A nanobody against a DUF2283 domain-containing protein

The starting design is a 123-residue nanobody (VHH) that lies across several strands and adjoining loops of its target, a DUF2283 domain-containing protein from the Terrabacteria group. All structures and effects on binding described here are computed predictions, not laboratory measurements.

Target sequence, possibly one domain of the protein: MRVTYDPEADAAYVYLTDRDLQPGRDTVPCSDPDGATGDVFADWKDGKLVGSEVLDAKRLLPNDLLAGAG

Starting binder: EVQLVESGGGLVQPGGSLRLSCAASGFTISDYIMSWVRQAPGKGLEWIGTILYGGSTAYNPSLKSLVTISRDNSKNTLYLQMNSLRAEDTATYYCAAGEDFEPFFSAGDMDYWGQGTTVTVSS

In silico complex, binder last:
């Protein structure tokens, strides 16, 4: 599982495929446990979950995941 | 014939507010993912935020409390509301249209770009 992290933007992407992301993805917002939206998004392509964008990533992702990110 | 035109830029005092508009022609903005991006003098592009097909918004975490993106599909127009402006918000502001959510993208990932509108924040 590959994770990328942009420290300037504090944004991470979690890949659920080992292939490059294809264009034309359906991006759907996800709620956090407090019901807030706008920071976590699920990406779908051809009916498959291919990844997730996570903004505000230092707050929302486990530290060990970010430490290993590329 | 496809065109994005930003407007509403100008000189504003620190602490002020400003609403930018982006009028689209030649395509329907609700068919695209629309973004605002800015470039301060001598700096690279900085993603501000994006409005998705369904109207959900995503924002750069560093700007999230200061900006609001909206659209009016009947006018085919995208808006950026900015509050509590500071000198570091001085930049050229662009709207852009693309097929995918790309919060920290290169300019080559978007299908259409506007020419930009300049905001200067100065006392």
């Amino acid at each position: 599982m590959r994770v990328t992290y942009d420290p300037e933007a504090d944004a991470a992407y979690v890949y659920l495929t080992d292939r490059d992301l294809q264009p034309g993805r359906d991006t759907v917002p996800c709620s956090d446990p407090d019901g807030a939206t706008g920071d976590v998004f699920a990406d779908w392509k051809d009916g498959k979950l291919v990844g997730s964008e996570v903004l505000d990533a230092k707050r929302l992702l486990p530290n060990d995941l970010l430490a290993g990110a590329g | 014939e496809v065109q994005l035109v930003e407007s509403g830029g100008g000189l504003v005092q620190p602490g002020g507010s400003l609403r930018l508009s982006c009028a689209a022609s030649g395509f329907t903005i609700s068919d695209y993912i629309m973004s605002w991006v800015r470039q301060a003098p001598g700096k690279g592009l900085e993603w501000i935020g994006t409005i998705l097909y369904g109207g959900s918004t995503a924002y750069n975490p560093s700007l999230k409390s200061l900006v609001t993106i909206s659209r009016d599909n009947s006018k085919n127009t995208l808006y950026l509301q900015m509050n509590s402006l500071r000198a570091e918000d001085t930049a050229t502001y662009y709207c852009a249209a693309g097929e995918d959510f790309e919060p920290f993208f290169s300019a080559g990932d978007m299908d259409y770009w506007g020419q930009g509108t300049t905001v200067t924040v100065s006392s």

Numbering runs sequentially along each chain, with no antibody scheme. In CDR2, Leu52 rests on target Thr27 and Phe41, Ser56 on target Pro29, and Ala58 on target Phe41. The framework sets Trp47 against target Leu55 and Pro61 against target Asp56, and its Lys64 forms a salt bridge with target Asp39. In CDR3, Asp100 lies along the target's Pro23–Arg25 loop and Glu102 pairs with that arginine. Binder Phe101 covers target Thr27, Phe41 and Glu53, while binder Phe104 meets target Leu55.

Each mutant is made from the baseline, the best design so far, and compared with it.

1. Alanine 58 to glutamate reduces predicted target engagement. The alanine's methyl group sits against target Phe41, whereas the mutant cannot be placed on the target with confidence. A longer, charged side chain probably fits poorly beside that aromatic ring, and the starting design stays as the baseline.

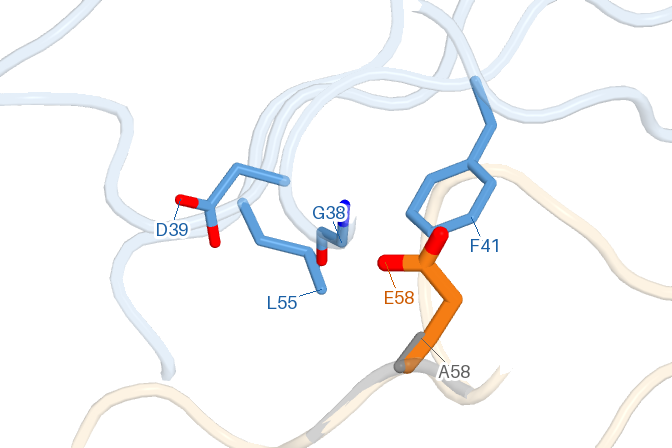
Alanine 58 to glutamate, overlaid on the earlier pose near target Asp39 and Phe41, with the old side chain gray, the new one orange and target residues blue. Each close-up shows one of several predicted models, with close polar atoms joined by dashes; the text follows the consensus of the predictions, so the two can differ.

2. The binder bearing alanine 58 to glutamine and glutamate 102 to glutamine is predicted to bind less tightly than the baseline. No reliable pose emerges. One substitution enlarges the residue facing target Phe41 and the other removes the charge paired with target Arg25, so either could be responsible.

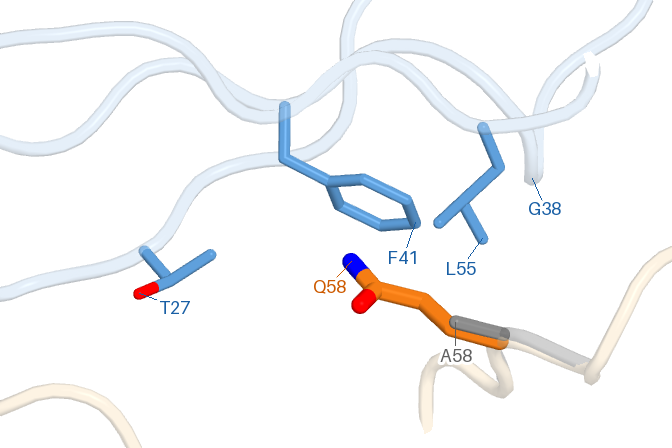
Alanine 58 to glutamine, overlaid on the earlier pose near target Thr27, Phe41 and Leu55.

3. For phenylalanine 101 to glycine, glutamate 102 to tyrosine, phenylalanine 104 to isoleucine and glycine 108 to aspartate, the computed verdict is little change, and none is kept. Gly101 gives up the ring's packing and only brushes the target loop around Pro23. Tyr102 trades the salt bridge for a main-chain hydrogen bond to target Arg25. Position 104 moves from target Leu55 to pack and hydrogen-bond with target Glu53, while position 108 still has no stable partner. Gains and losses may be cancelling.

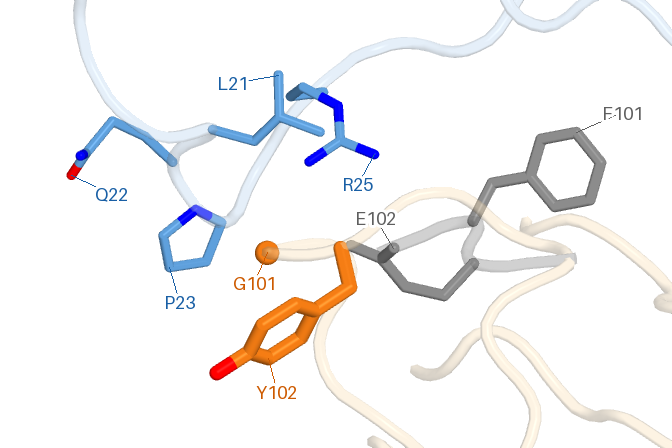
Phenylalanine 101 to glycine and glutamate 102 to tyrosine near target Leu21 and Arg25, with the old binder overlaid on the new pose.

4. Alanine 58 to glutamine, on its own, is modelled as affinity-reducing. The alanine's contact with target Phe41 again gives way to an uncertain placement. Since neutral glutamine is unfavorable too, charge cannot be the whole explanation, and the site seems to need something small or nonpolar.

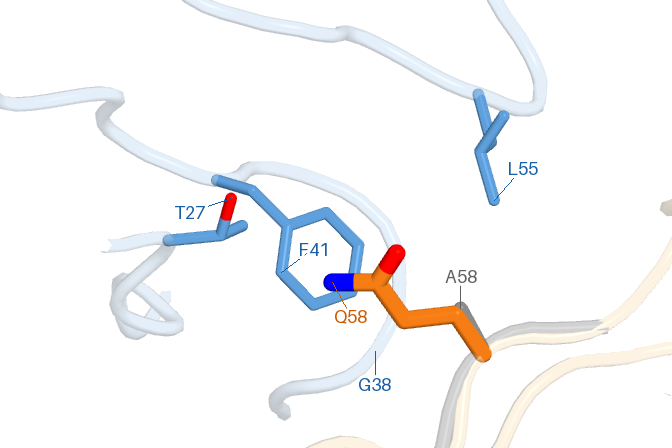
Alanine 58 to glutamine on the earlier pose, beside target Gly38, Phe41 and Leu55.

5. Tyrosine 59 to proline with proline 103 to leucine lowers predicted engagement. The original residues only graze target Leu55 and Glu53, respectively, and the mutant has no dependable pose, so contacts explain little. Adding one proline and removing another may alter the shapes of CDR2 and CDR3.

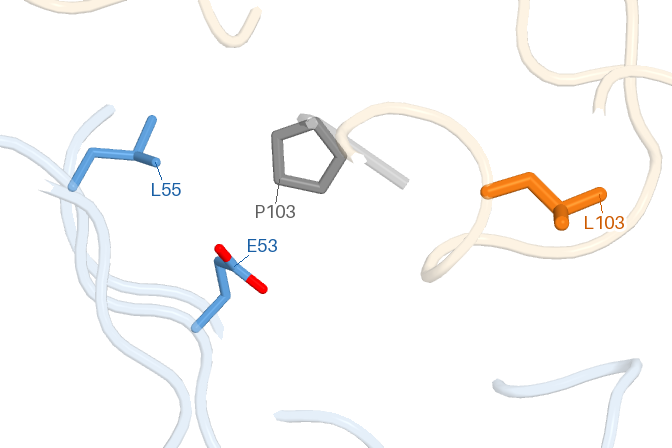
Proline 103 to leucine, overlaid on the earlier pose near target Glu53 and Leu55.

6. With serine 56 to tryptophan, alanine 58 to asparagine, glutamate 99 to aspartate and phenylalanine 101 to glutamine, the binder is expected to hold the target less tightly. Its position becomes uncertain. Glu99 had only skimmed target Gly24, but the others supplied packing on target residues including Pro29 and Phe41. Position 58 is a suspect, though it is not isolated here.

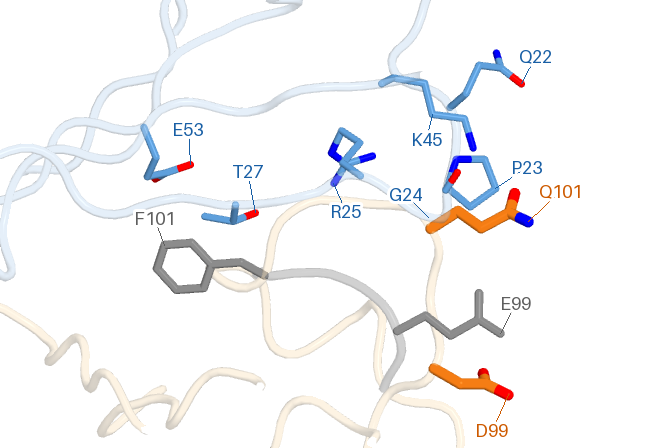
Phenylalanine 101 to glutamine and glutamate 99 to aspartate on the earlier pose, near target Gly24, Thr27 and Glu53.

7. Phenylalanine 101 to glycine with glutamate 102 to tyrosine is computed to be beneficial, and becomes the baseline. Gly101 hardly touches the target, Tyr102 replaces the salt bridge with a main-chain hydrogen bond to target Arg25, and binder Asp100 loses its grip on that loop. Binder Phe104 now occupies the patch Phe101 has vacated, target Thr27, Phe41 and Glu53, so glycine may let CDR3 settle differently. The two additional substitutions in mutant 3 evidently offset this gain.

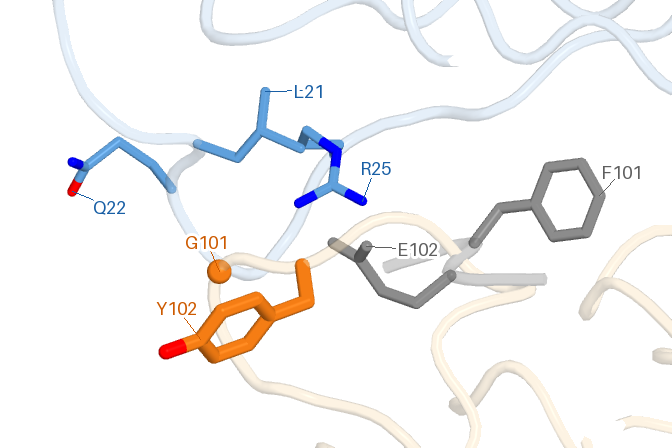
Phenylalanine 101 to glycine and glutamate 102 to tyrosine beside target Leu21, Gln22 and Arg25, with the old binder overlaid on the new pose.

8. Tyrosine 102 to glutamine with phenylalanine 104 to isoleucine lowers predicted affinity. Gln102 preserves the main-chain bond to target Arg25. Ile104 packs and hydrogen-bonds with target Glu53 but no longer covers target Thr27 and Phe41, and binder Phe105 leaves target Glu53. The lost aromatic packing is the likelier cause.

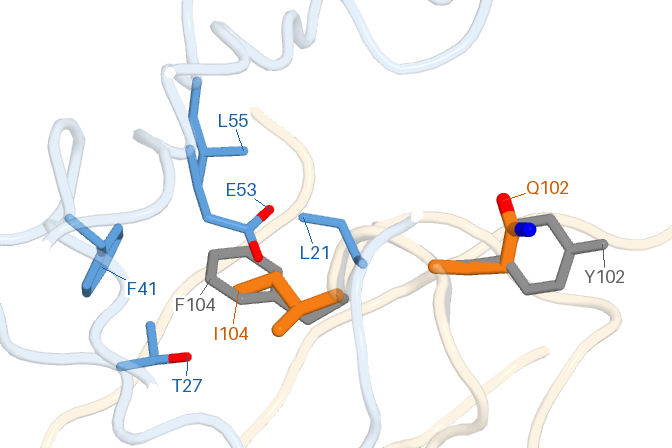
Phenylalanine 104 to isoleucine and tyrosine 102 to glutamine, with target Leu21, Thr27, Phe41 and Glu53.

9. The modelled effect of isoleucine 33 to tryptophan with phenylalanine 104 to isoleucine is weaker engagement. Trp33 in CDR1 just reaches the target, where isoleucine had no lasting contact. Ile104 keeps target Phe41 and Glu53 but misses Thr27, and binder Phe105 again leaves target Glu53. New hydrogen bonds from binder Asp100 and Ile104 apparently do not compensate.

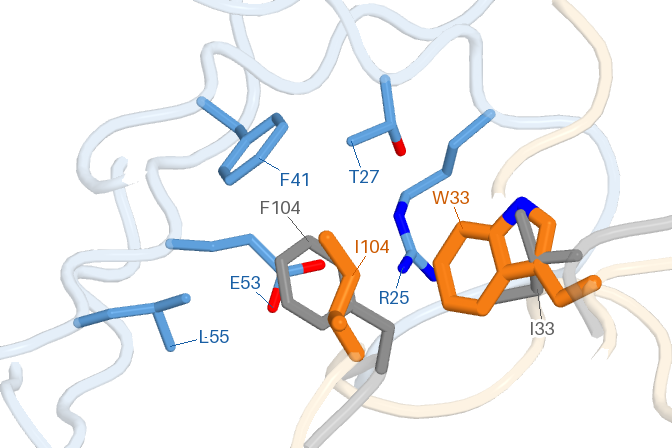
Phenylalanine 104 to isoleucine and isoleucine 33 to tryptophan, with target Arg25, Thr27, Phe41 and Glu53.

10. The binder carrying tyrosine 53 to arginine and aspartate 100 to isoleucine is predicted to bind more tightly, and both are carried forward. Where tyrosine only grazed target Arg25, Arg53 hydrogen-bonds to that residue's backbone and forms a salt bridge with target Asp26. Main-chain bonds also appear from binder Ile100 to target Arg25 and from binder Phe104 to target Glu53, although binder Phe105 loses its packing there. The new charge pair is an attractive explanation, but the substitutions cannot be separated.

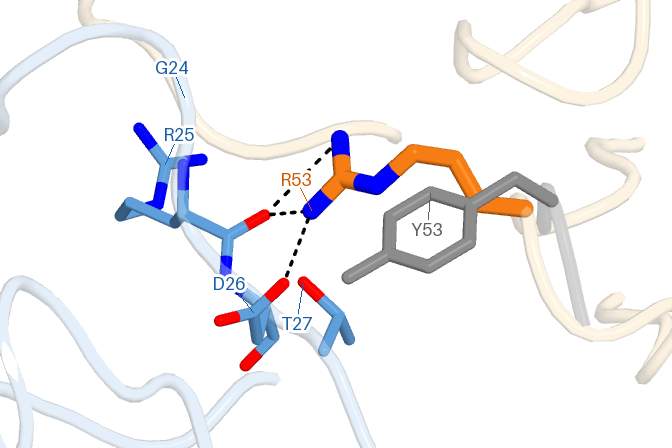
Tyrosine 53 to arginine beside target Gly24, Arg25, Asp26 and Thr27.

11. On arginine 53 to tyrosine with glycine 101 to leucine, the computed verdict is strongly detrimental. No convincing complex is found. The reversion removes the partner of target Asp26, while leucine adds bulk where glycine lay close to the target's Leu21–Arg25 loop. Both may contribute.

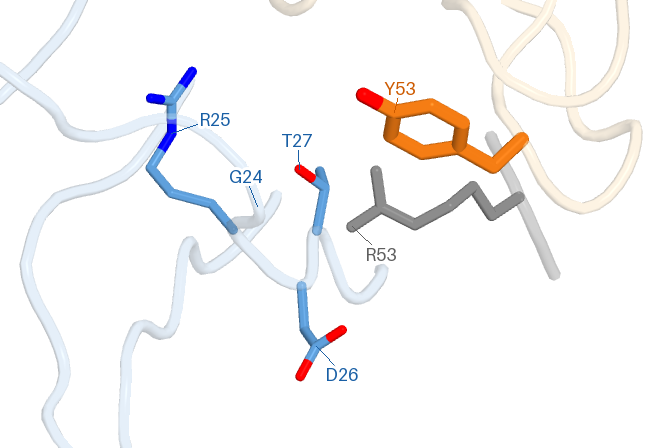
Arginine 53 to tyrosine beside target Arg25, Asp26 and Thr27.

12. Phenylalanine 105 to serine is predicted to enhance affinity, and joins the baseline. The ring had lain against target Asp6, Ala11, Ala12 and Tyr13. Serine instead hydrogen-bonds to target Glu53 through both main chain and side chain, and binder Asn60 gains a bond to the backbone of target Glu8. A small hydroxyl group seems to suit this acidic neighborhood better than a bulky hydrophobe.

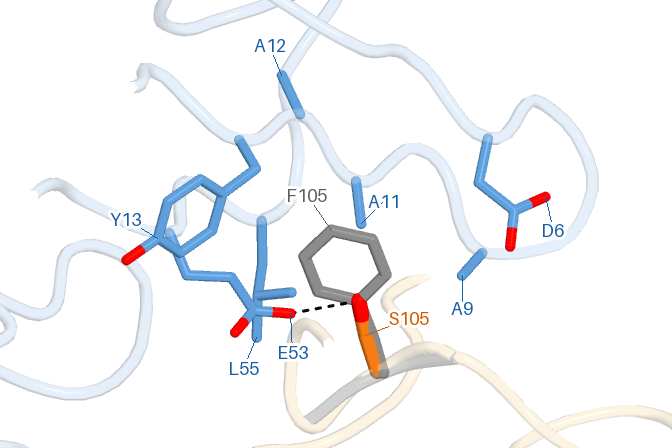
Phenylalanine 105 to serine among target Asp6, Ala11, Tyr13 and Glu53.

13. Glycine 101 to glutamine sharply reduces predicted engagement. Of glycine's light contacts with the target loop, only that with Arg25 remains. Farther away, binder Arg53 loses its salt bridge to target Asp26 and binder Trp47 leaves target Ala9, although a like-charge approach between binder Glu46 and target Glu8 is relieved. Such scattered changes suggest that glycine permits a loop conformation that seats the whole binder.

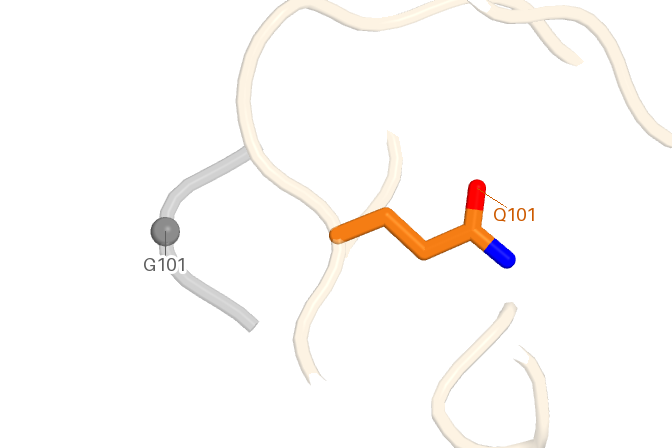
Glycine 101 to glutamine, with the old binder overlaid on the new pose and no target residue near enough to draw.

14. Bearing isoleucine 100 to aspartate, tyrosine 102 to glutamine, alanine 107 to isoleucine and aspartate 109 to glycine, the binder is expected to engage more tightly, and all four are kept. Position 100 gives up its main-chain bond to target Arg25, Gln102 retains its own, and binder Glu99 gains a bond to that arginine's backbone. Binder Glu46 also no longer crowds target Glu8. Positions 107 and 109 have no persistent contact before or after, so the benefit looks indirect and cannot be assigned to one substitution.

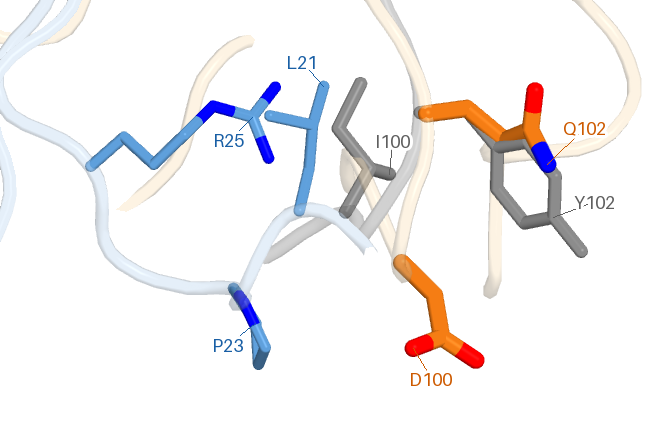
Tyrosine 102 to glutamine and isoleucine 100 to aspartate, with target Leu21, Pro23 and Arg25.

15. Phenylalanine 104 to isoleucine, now alone, is computed to be severely detrimental. Isoleucine keeps the contacts with target Phe41 and Glu53, including the main-chain bond, but loses target Thr27. The salt bridge from binder Arg53 to target Asp26 also goes, as does the packing of binder Pro103 on target Glu53, while binder Pro61 picks up target Leu55. A shorter, branched side chain probably cannot span this patch as the flat ring does.

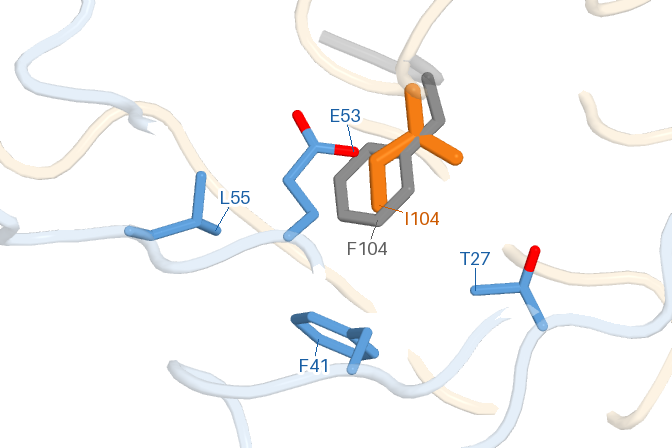
Phenylalanine 104 to isoleucine against target Thr27, Phe41, Glu53 and Leu55.

16. Glutamate 99 to aspartate with phenylalanine 104 to isoleucine greatly lowers modelled affinity. Glu99 had bonded to the backbone of target Gly24 and Arg25 and paired with the arginine's charge. Aspartate, one methylene shorter, makes only glancing contact. Ile104 again misses target Thr27, and because it is so costly alone, the aspartate's share is unknown.

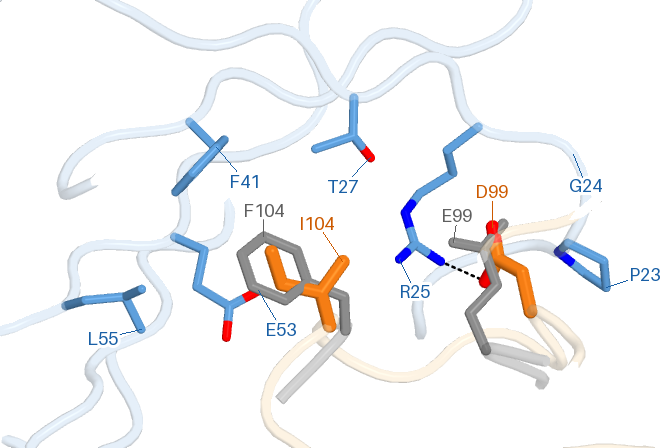
Phenylalanine 104 to isoleucine and glutamate 99 to aspartate, with target Gly24, Arg25, Thr27 and Phe41.

17. Leucine 52 to aspartate with phenylalanine 104 to proline leaves predicted engagement far below the baseline. Both original side chains lay on target Thr27 and Phe41, and the mutant finds no well-defined pose. Aspartate would bring charge onto a largely nonpolar patch, while proline lacks both the aromatic ring and a backbone NH. Either could be disruptive.

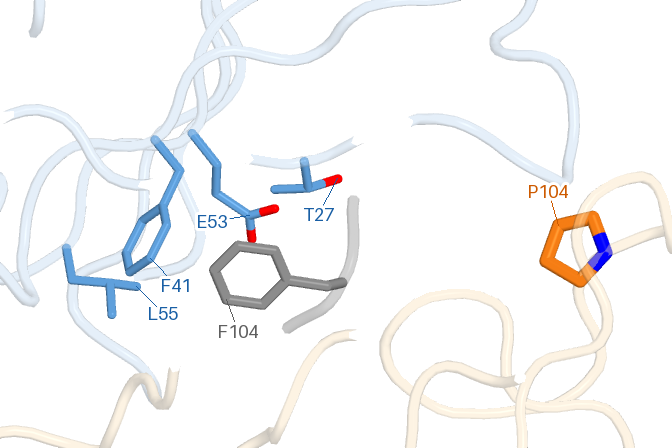
Phenylalanine 104 to proline, overlaid on the earlier pose near target Thr27, Phe41 and Glu53.

18. The binder with isoleucine 33 to tryptophan is predicted to bind less tightly. Unlike isoleucine, the indole packs against target Arg25, but binder Glu99 loses its hydrogen bond to that residue's backbone. The added bulk may disturb a more useful interaction than the one it creates.

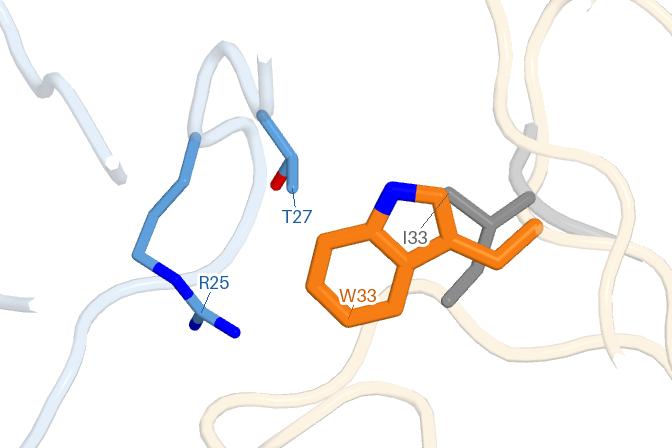
Isoleucine 33 to tryptophan beside target Arg25 and Thr27.

19. For arginine 53 to glutamate with threonine 57 to tyrosine, the computed verdict is unfavorable. Binder position 53 loses both its bond to the backbone of target Arg25 and its salt bridge with target Asp26, and binder Glu99 also lets go of that arginine's backbone. Position 57 merely skims target Gly38 and Phe41 either way, so the charge reversal near an aspartate is the more plausible cause.

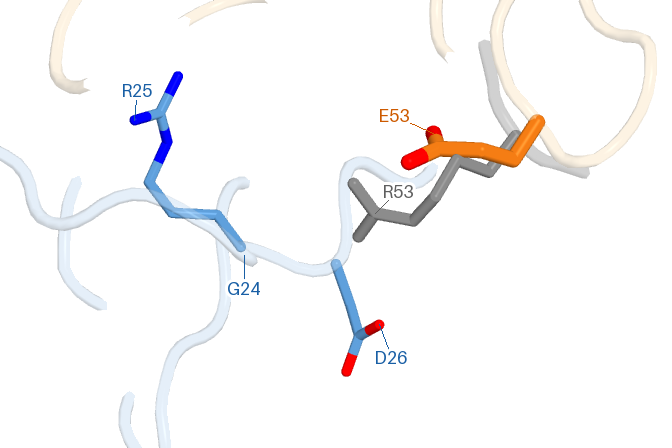
Arginine 53 to glutamate beside target Gly24, Arg25 and Asp26.

The best design overall is mutant 14, which has a confidently modelled interface and is predicted to bind far better than the start. It differs from the start in carrying Arg53, Gly101, Gln102, Ser105, Ile107 and Gly109, with position 100 back at its original aspartate.

Final binder: EVQLVESGGGLVQPGGSLRLSCAASGFTISDYIMSWVRQAPGKGLEWIGTILRGGSTAYNPSLKSLVTISRDNSKNTLYLQMNSLRAEDTATYYCAAGEDGQPFSSIGGMDYWGQGTTVTVSS

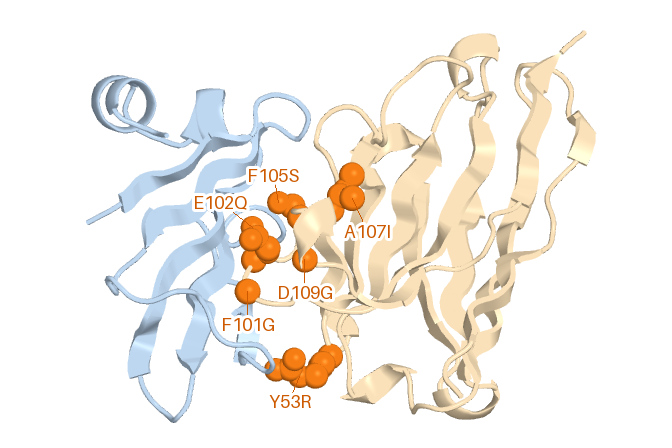
The final complex, with the target pale blue, the binder pale orange and the side chains that differ from the start as orange spheres.

The predictions favor a binder that covers target Thr27 and Phe41 with nonpolar side chains: an aromatic ring at 104, leucine at 52 and a small alanine at 58. Around that center they favor polar contacts, with arginine at 53 facing target Asp26, a glutamate at 99 long enough to reach target Gly24 and Arg25, and a small hydrogen-bond donor at 105 for target Glu53. Glycine is preferred at 101, probably for loop shape, whereas position 102 bonds through its main chain as either tyrosine or glutamine. Framework Trp47, Pro61 and Lys64 complete the interface, though they were never varied.

The substitutions to avoid, on these predictions, are longer polar residues at 58, glutamine at 101, isoleucine at 104 and tryptophan at 33. Acidic residues at 52 or 53, leucine at 101 and proline at 104 also look unfavorable, although each was seen only alongside another substitution.